A minibinder against a polymerase nucleotidyl transferase domain

The target is a polymerase nucleotidyl transferase domain-containing protein from Candidatus Niyogibacteria, or one domain of it: MLTEDQIKYLATIPDNQKVAVKPFNPRGLCVAKQIIADIKSVEPDLKVILLGSLPLGISGQEDIDIDAFCIKSEQPKHFDNFKKLFGEPSRRGKNSIGWDFQKEGFGVSVWLTDPTAETTKAQVRVFGLLKNNPDLLREYEGIKEMTKNLSYKEYQTKKYEFYNRILGL

The starting minibinder has 71 residues: MRNRFGEDLDLDKRYDFEIHLDNGKVVDVHVTLRKLGAAMSAVAKEENEEVKSVTVRTPEGPVRVYQERRQ

Predicted complex (target, then binder):
């Protein structure tokens, strides 16, 4: 069962969009570390984490998902530093500001995001469960393998159903 | 994890969406949010183009609801 926010996100994706699942590429960790270092150089006090398949060492879409934690009301104070690093934001969410770009063949999403938001807490919790539970990680990787030839919507739907199940939702 | 929808839109309400294509063309559609993905695909097929971004018109101005990953 999908949440309303998950359904709304999927509704904005073209029905014909395809997914490209690729083997784990450890070069992505080096690229991610550099981006995090760039952020820390101007925001040494923000907590910055790497999420997604890359730090889990599993297959993915060669993307890099970086979150810098900042309560929503404080985000304007940090915006200019992120704009200097990454330019104009590509997206704004309820509790976050996002920058999407390509670096060394990897699709990068950098988020300045509120760690108290329920959606942020859910993302962090899913990551922790996968990192700490090898059986869950194997199941997750199996889902990605079984859906790799479907549309992006179908692939992402199965991932969301999995996330919701392991969170007890 | 890209579950960060920013607008509180109703899935079954009709909205005015601007579909911006890679060639610069903008196609207006009036559909429900639930049907937006199908409309985007239909426009892309009809125009033989890729969708670059989509905005929705709101009383407060246009709001981006889809953006292709660039560069």
């Amino acid at each position: 069962m999908l949440t309303e926010d998950q359904i709304k996100y999927l509704a904005t994706i073209p029905d014909n969009q395809k997914v490209a699942v690729k083997p784990f590429n450890p070069r992505g960790l080096c690229v991610a570390k550099q981006i995090i270092a760039d952020i820390k150089s101007v925001e040494p006090d923000l907590k910055v984490i790497l999420l997604g398949s890359l730090p889990l060492g599993i297959s993915g879409q060669e993307d890099i998902d970086i979150d810098a934690f900042c309560i929503k009301s404080e985000q304007p104070k940090h915006f200019d530093n992120f704009k200097k690093l990454f330019g104009e934001p590509s997206r704004r969410g309820k509790n976050s500001i996002g920058w999407d770009f390509q670096k060394e063949g990897f699709g990068v999403s950098v988020w300045l995001t509120d760690p108290t938001a329920e959606t942020t807490k859910a993302q962090v919790r899913v990551f922790g469960l996968l990192k700490n539970n090898p059986d869950l990680l194997r199941e997750y990787e199996g889902i990605k393998e079984m859906t790799k030839n479907l549309s992006y919507k179908e692939y992402q739907t199965k991932k969301y159903e999995f996330y919701n199940r392991i969170l007890g939702l | 994890m890209r579950n960060r929808f920013g607008e509180d839109l109703d899935l079954d309400k009709r909205y005015d969406f601007e579909i911006h294509l890679d060639n610069g063309k903008v196609v207006d559609v009036h559909v429900t949010l639930r049907k937006l993905g199908a409309a985007m695909s239909a426009v892309a097929k009809e125009e033989n183009e890729e969708v670059k971004s989509v905005t929705v018109r709101t009383p407060e101005g246009p709001v981006r609801v889809y953006q292709e990953r660039r560069q």

All structures and effects described here are computed, and none has been confirmed by experiment.

The site includes the target's N-terminal helix and following loop, from I7 to Q17, which meet the binder's first helix, fourth strand and N-terminal loop. That binder loop also reaches the acidic target residues D63 and D65 through D67 on a strand, while the fourth strand approaches target S90. Each design is made from the best one so far, called the reference, and compared with it.

The R2N variant shows about the same predicted binding as the starting design, which remains the reference. In the binder's N-terminal loop, R2 forms a salt bridge with target D63 but sits near the like charge of target R91. Asparagine only grazes the target, so an attraction and a repulsion may be lost together.

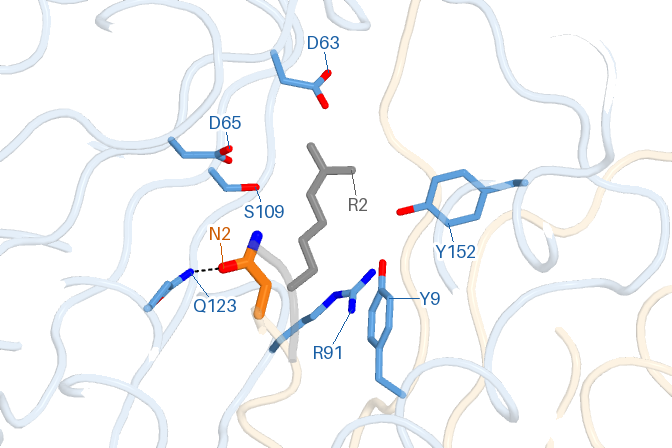
R2N near target D63, D65 and R91, with the old side chain in gray, the new one in orange and target residues in blue. Dashes in these pictures mark polar contacts in a single prediction; the discussion ignores those that don't recur across predictions.

Taken alone, V63T is predicted to bind more tightly than the reference, and it is carried forward. Valine at this fourth-strand position has no stable contact. Threonine is similar in shape but carries a hydroxyl, and it hydrogen-bonds to the backbone of target R92. Binder R64 now also bonds backbone to backbone with target S90, suggesting a better-secured strand.

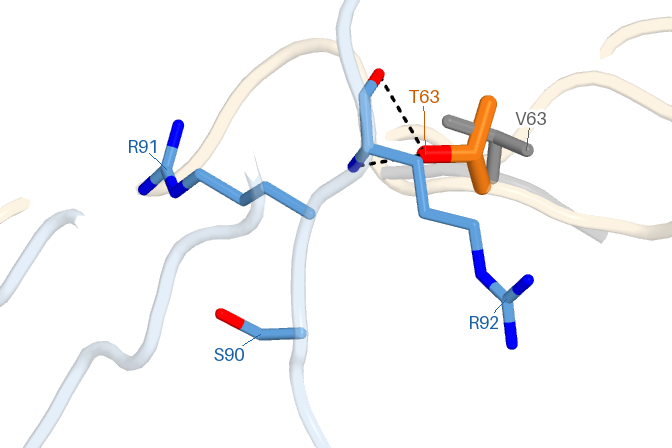
V63T beside target S90, R91 and R92, with the old binder laid onto the new pose.

With S41Y/T63A in place, the binder is expected to bind far worse, and neither mutation is kept. In the binder helix, S41 hydrogen-bonds to target D15 and N16, whereas tyrosine only rests against them. Alanine at 63 gives up the bond to target R92. Both losses may matter, but their shares cannot be separated.

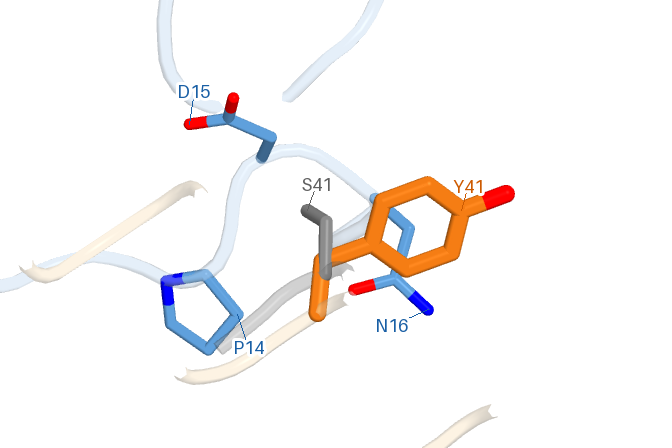
S41Y beside target P14, D15 and N16.

Under D8S/L33H, the modelled interface becomes weaker, and the reference stands. Binder loop position 8 has no stable contact before or after. In the helix, histidine retains leucine's packing against target K8 and adds a hydrogen bond to its backbone. A polar ring may suit this spot less than leucine, although D8S could also contribute.

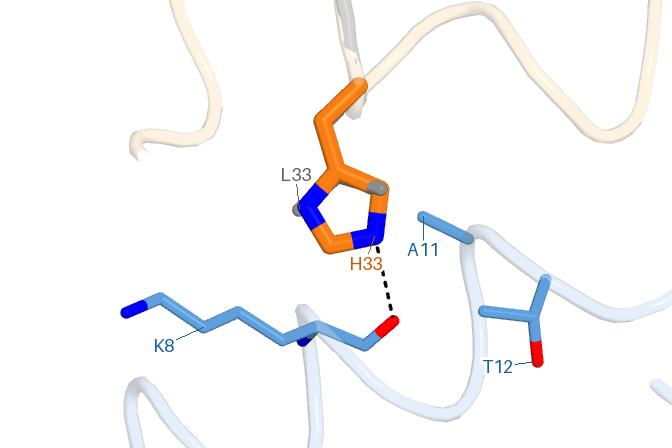
L33H beside target K8, A11 and T12.

L11M brings a predicted loss of affinity and is set aside. This binder loop leucine lies against target I7 and K8, and methionine keeps both partners while also reaching target A11. The contacts do not explain the loss.

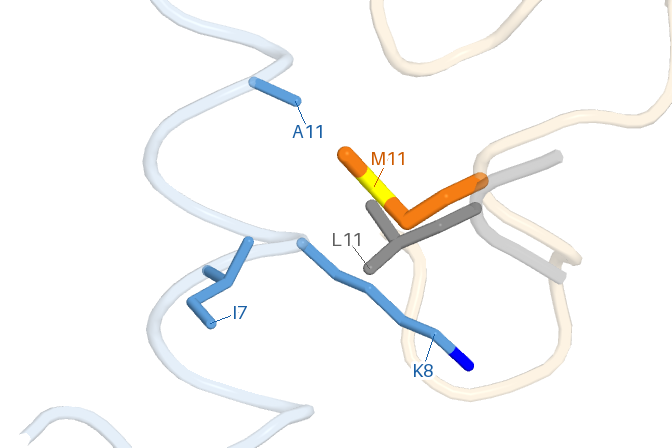
L11M beside target I7, K8 and A11.

The M1A variant shows essentially unchanged computed binding, so the reference keeps methionine. The binder's first residue only brushes the target in either form, near Q123 among others, which probably leaves little to lose by shortening it.

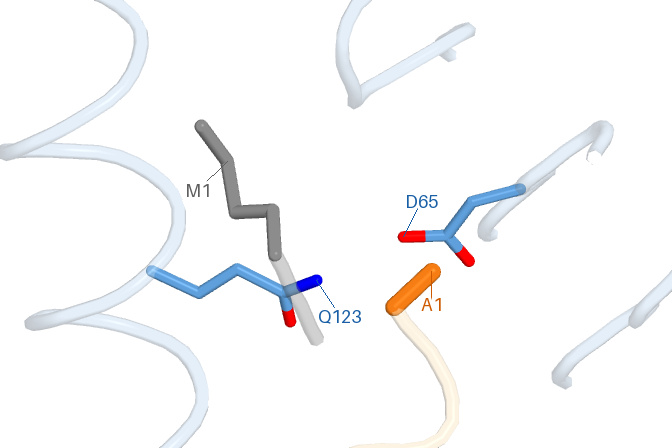
M1A near target D65 and Q123, with the old binder laid onto the new pose.

On its own, G37D is predicted to bind less tightly than the reference and is dropped. G37 in the binder helix makes a backbone hydrogen bond with target A11. Aspartate preserves it and gains a salt bridge to target K153, but lies near the negative charge of target D15, and binder S41 loses its bond to the side chain of target N16. These costs appear to outweigh the new ion pair.

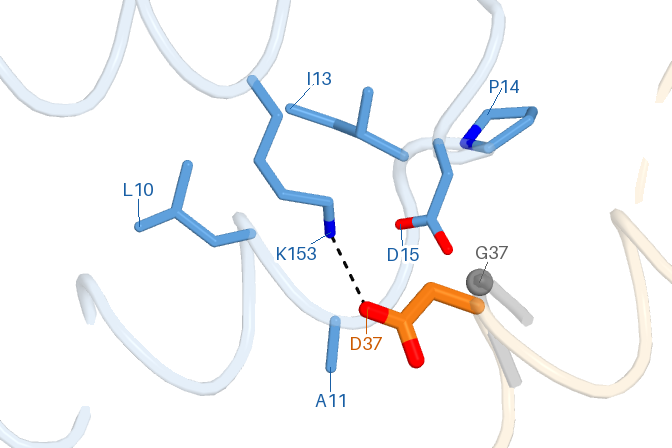
G37D among target A11, D15 and K153.

With G37I in place, predicted binding is also worse, and glycine stays. Isoleucine packs along target A11 to P14, but the backbone bond to A11 disappears, and binder M40 and S41 lose contacts with the target loop. Together with G37D, this suggests that the helix approaches too closely here to carry a sizeable side chain comfortably.

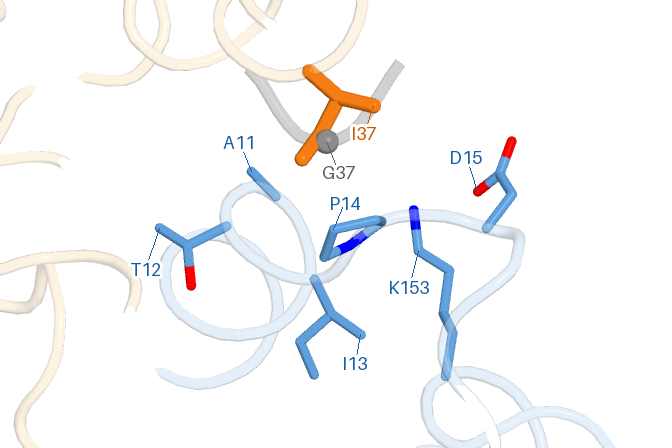
G37I beside target A11, T12, I13 and P14.

Under L33G, the computed interface becomes much weaker, and the mutation is discarded. Binder L33 packs against target K8, while the glycine variant cannot be placed reliably on the target, so its contacts are unknown. Glycine removes a hydrophobic surface and tends to loosen helices, and either effect could be responsible.

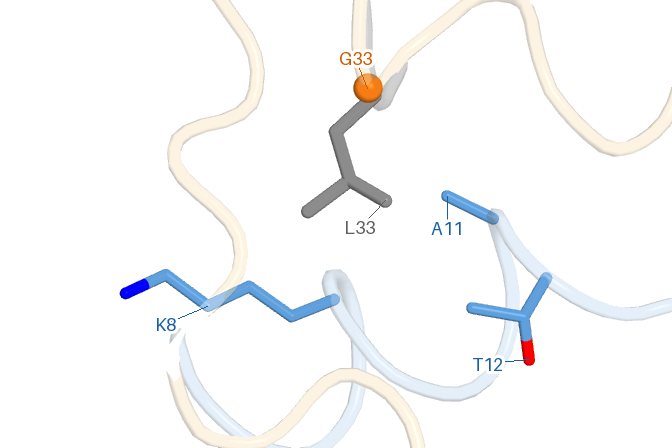
L33G with target K8, A11 and T12.

S41A/V65I leaves predicted affinity about level and is not adopted. Alanine replaces the serine's hydrogen bonds to target D15 and N16 with packing. In the fourth strand, isoleucine still touches target T12 but lacks valine's backbone bond to it, and binder T63 and R64 lose their bonds to target R92 and S90. The mutations could each be neutral or could offset one another.

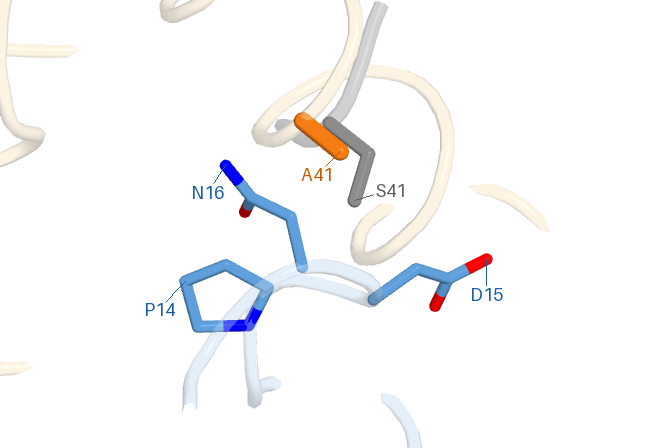
S41A beside target P14, D15 and N16.

The V65N variant shows reduced binding in the prediction and is not kept. Binder position 65 loses both its packing and its backbone bond with target T12, and asparagine merely skims target S90 and R91. The binder shifts, and its T63 lets go of target R92. A nonpolar side chain against T12 seems to help hold the strand in place.

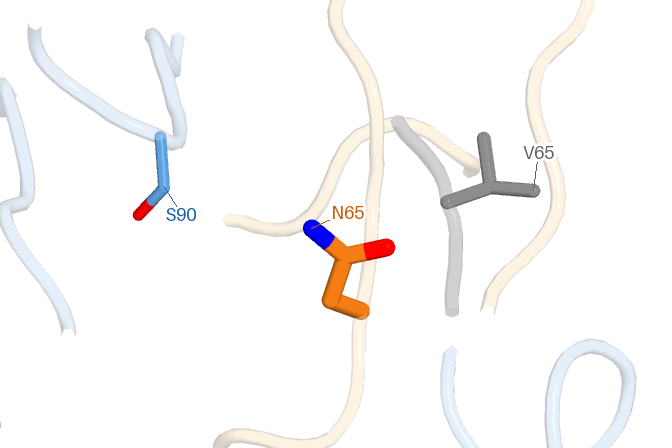
V65N near target S90, with the old binder laid onto the new pose.

By itself, V65L is expected to bind more tightly, and it joins V63T in the reference. Leucine keeps both the packing and the backbone bond with target T12. Elsewhere, binder R2 gains a salt bridge to target D63, and binder M40 and S41 add packing against target I13 and N16. Leucine branches farther from the backbone than valine or isoleucine, which may let the binder settle more favorably.

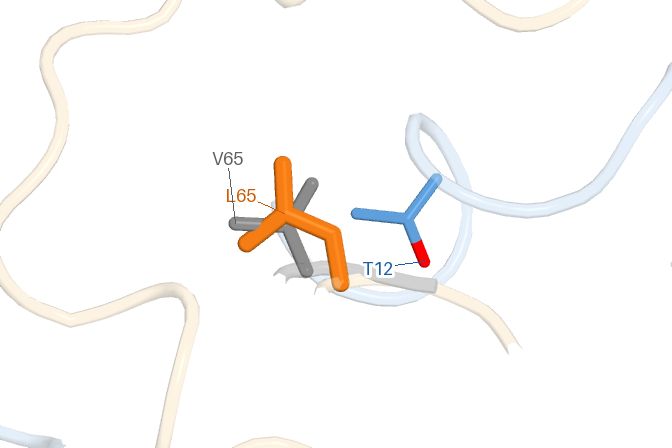
V65L beside target T12.

With R4Y/L65N in place, the binder is predicted to bind far worse, and the reference is retained. In the N-terminal loop, binder R4 forms a salt bridge with target D67, lies against W111 and hydrogen-bonds to Q123. Tyrosine keeps none of these, asparagine at 65 loses target T12, and the pose moves. Since asparagine was already unfavorable there, the loss cannot be assigned to tyrosine alone.

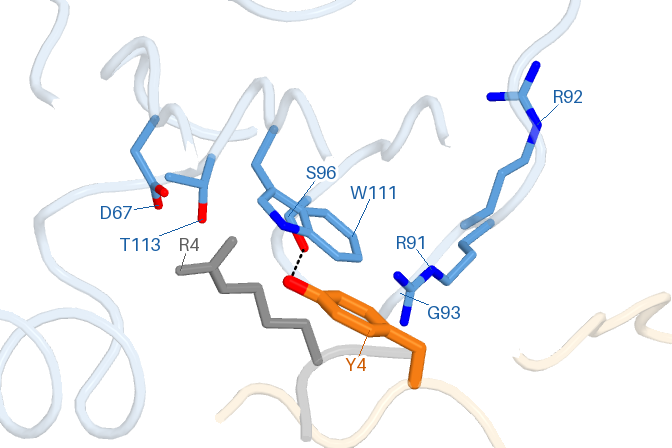
R4Y with target D67, R92, G93 and W111.

Under S41A alone, the modelled interface becomes stronger, and this design becomes the reference. Alanine gives up the hydrogen bonds to target D15 and N16 while remaining packed against both. It favors helices more than serine does and has no hydroxyl to strip of water, which may repay the lost bonds. Its earlier pairing with V65I may have masked the benefit.

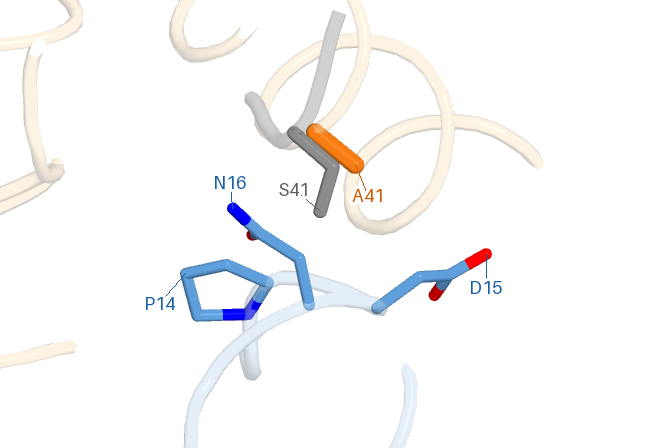
S41A against target P14, D15 and N16.

L9Q/R64H carries a predicted affinity loss and is left behind. Binder loop position 9 keeps its backbone bond to target K8. In the fourth strand, histidine maintains the contacts with target S90 and adds a hydrogen bond there, but forfeits arginine's salt bridge to target D100. That lost pairing is a plausible cause, though neither mutation is tested alone.

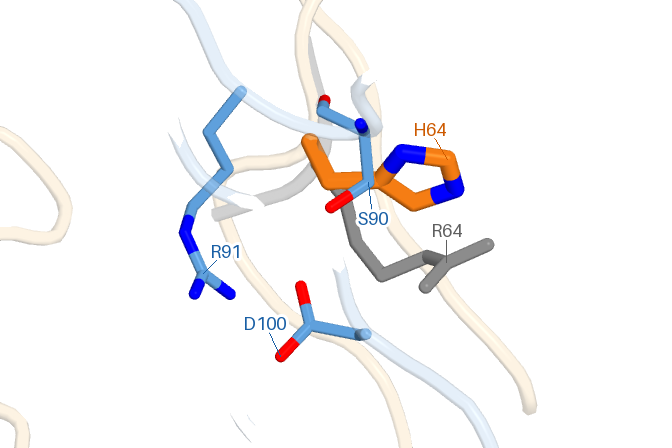
R64H near target S90, R91 and D100.

The L36A/Q67A variant shows reduced computed binding, leaving the reference as it is. Binder L36 in the helix only brushes target A11 and T12, as Q67 in the strand does target R91, and the alanines touch even less. Binder M40 and Y66 also lose packing against target I13, and Y66 against T12, so one or both replaced residues may support their neighbors.

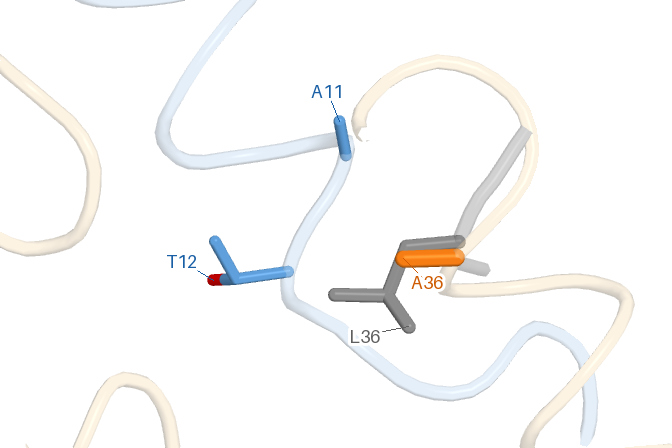
L36A beside target A11 and T12.

Taken alone, L33I is predicted to bind less tightly, and leucine is retained. Leucine packs against target K8 and A11, which its isomer scarcely reaches. Shape appears to matter at this helix position as well as hydrophobicity, in keeping with the histidine and glycine designs.

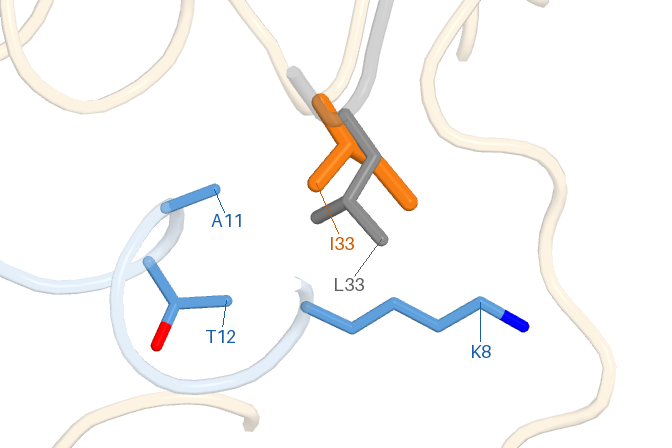
L33I beside target K8, A11 and T12.

With R4T in place, the binder is expected to bind about as well, and the reference does not change. Threonine loses arginine's contacts with target D67, W111 and Q123 and rests on target Y9 instead, while binder R2 picks up a hydrogen bond to Q123. The loop seems able to compensate for the missing salt bridge.

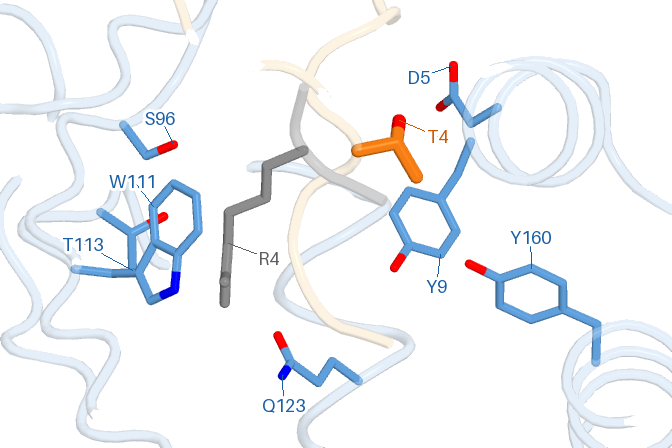
R4T among target Y9, W111 and Q123.

Under R4V/M40A, the predicted interface becomes stronger, and both mutations are kept. Valine exchanges arginine's contacts for packing against target T119 and Q123 and a backbone bond to target R91. Binder G6 gains a backbone bond with target K94 as binder D8 leaves it. In the helix, alanine at 40 keeps target P14 but releases T12 and I13. The new loop contacts may account for the gain, but neither mutation can be credited separately.

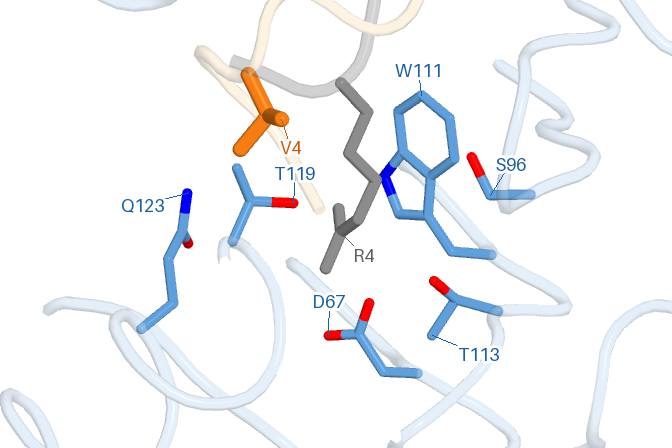
R4V among target D67, W111, T119 and Q123.

The best design overall carries R4V/M40A/S41A/V63T/V65L and is predicted to bind far better than the start, with a confidently modelled interface: MRNVFGEDLDLDKRYDFEIHLDNGKVVDVHVTLRKLGAAAAAVAKEENEEVKSVTVRTPEGPTRLYQERRQ

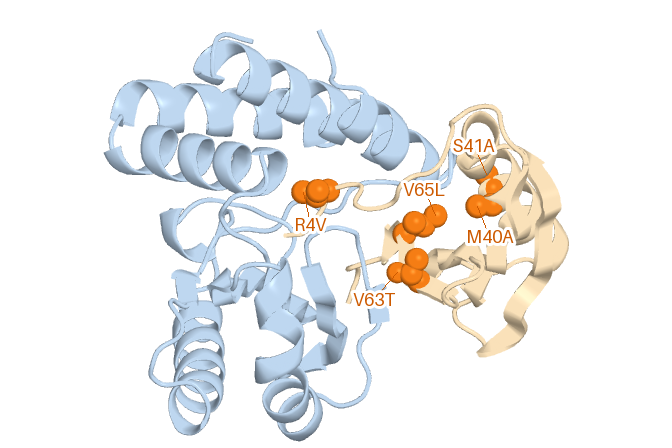
The whole final complex, with the target in pale blue, the binder in pale orange and side chains that differ from the start as orange spheres.

The predictions favor a binder that fits closely along the target's N-terminal helix and following loop. They favor leucine at binder positions 11 and 33, around target K8, and at 65, against target T12, while binder Y66 lies along T12 to P14. Where the binder helix meets target A11 to N16, they favor small residues: glycine at 37 and alanine at 41, with alanine at 40 accepted alongside R4V.

On the target's strand side, they favor threonine at binder position 63, bonded to the backbone of target R92, and probably arginine at 64, paired with target D100. The binder's N-terminal loop is more tolerant at positions 1, 2 and 4, and position 4 needs no charge. The changes to avoid are aspartate or isoleucine at 37, asparagine at 65, methionine at 11, and glycine or isoleucine at 33. On the weaker evidence of paired mutations, the predictions also disfavor histidine at 33, tyrosine at 41, and trimming 36 and 67 together.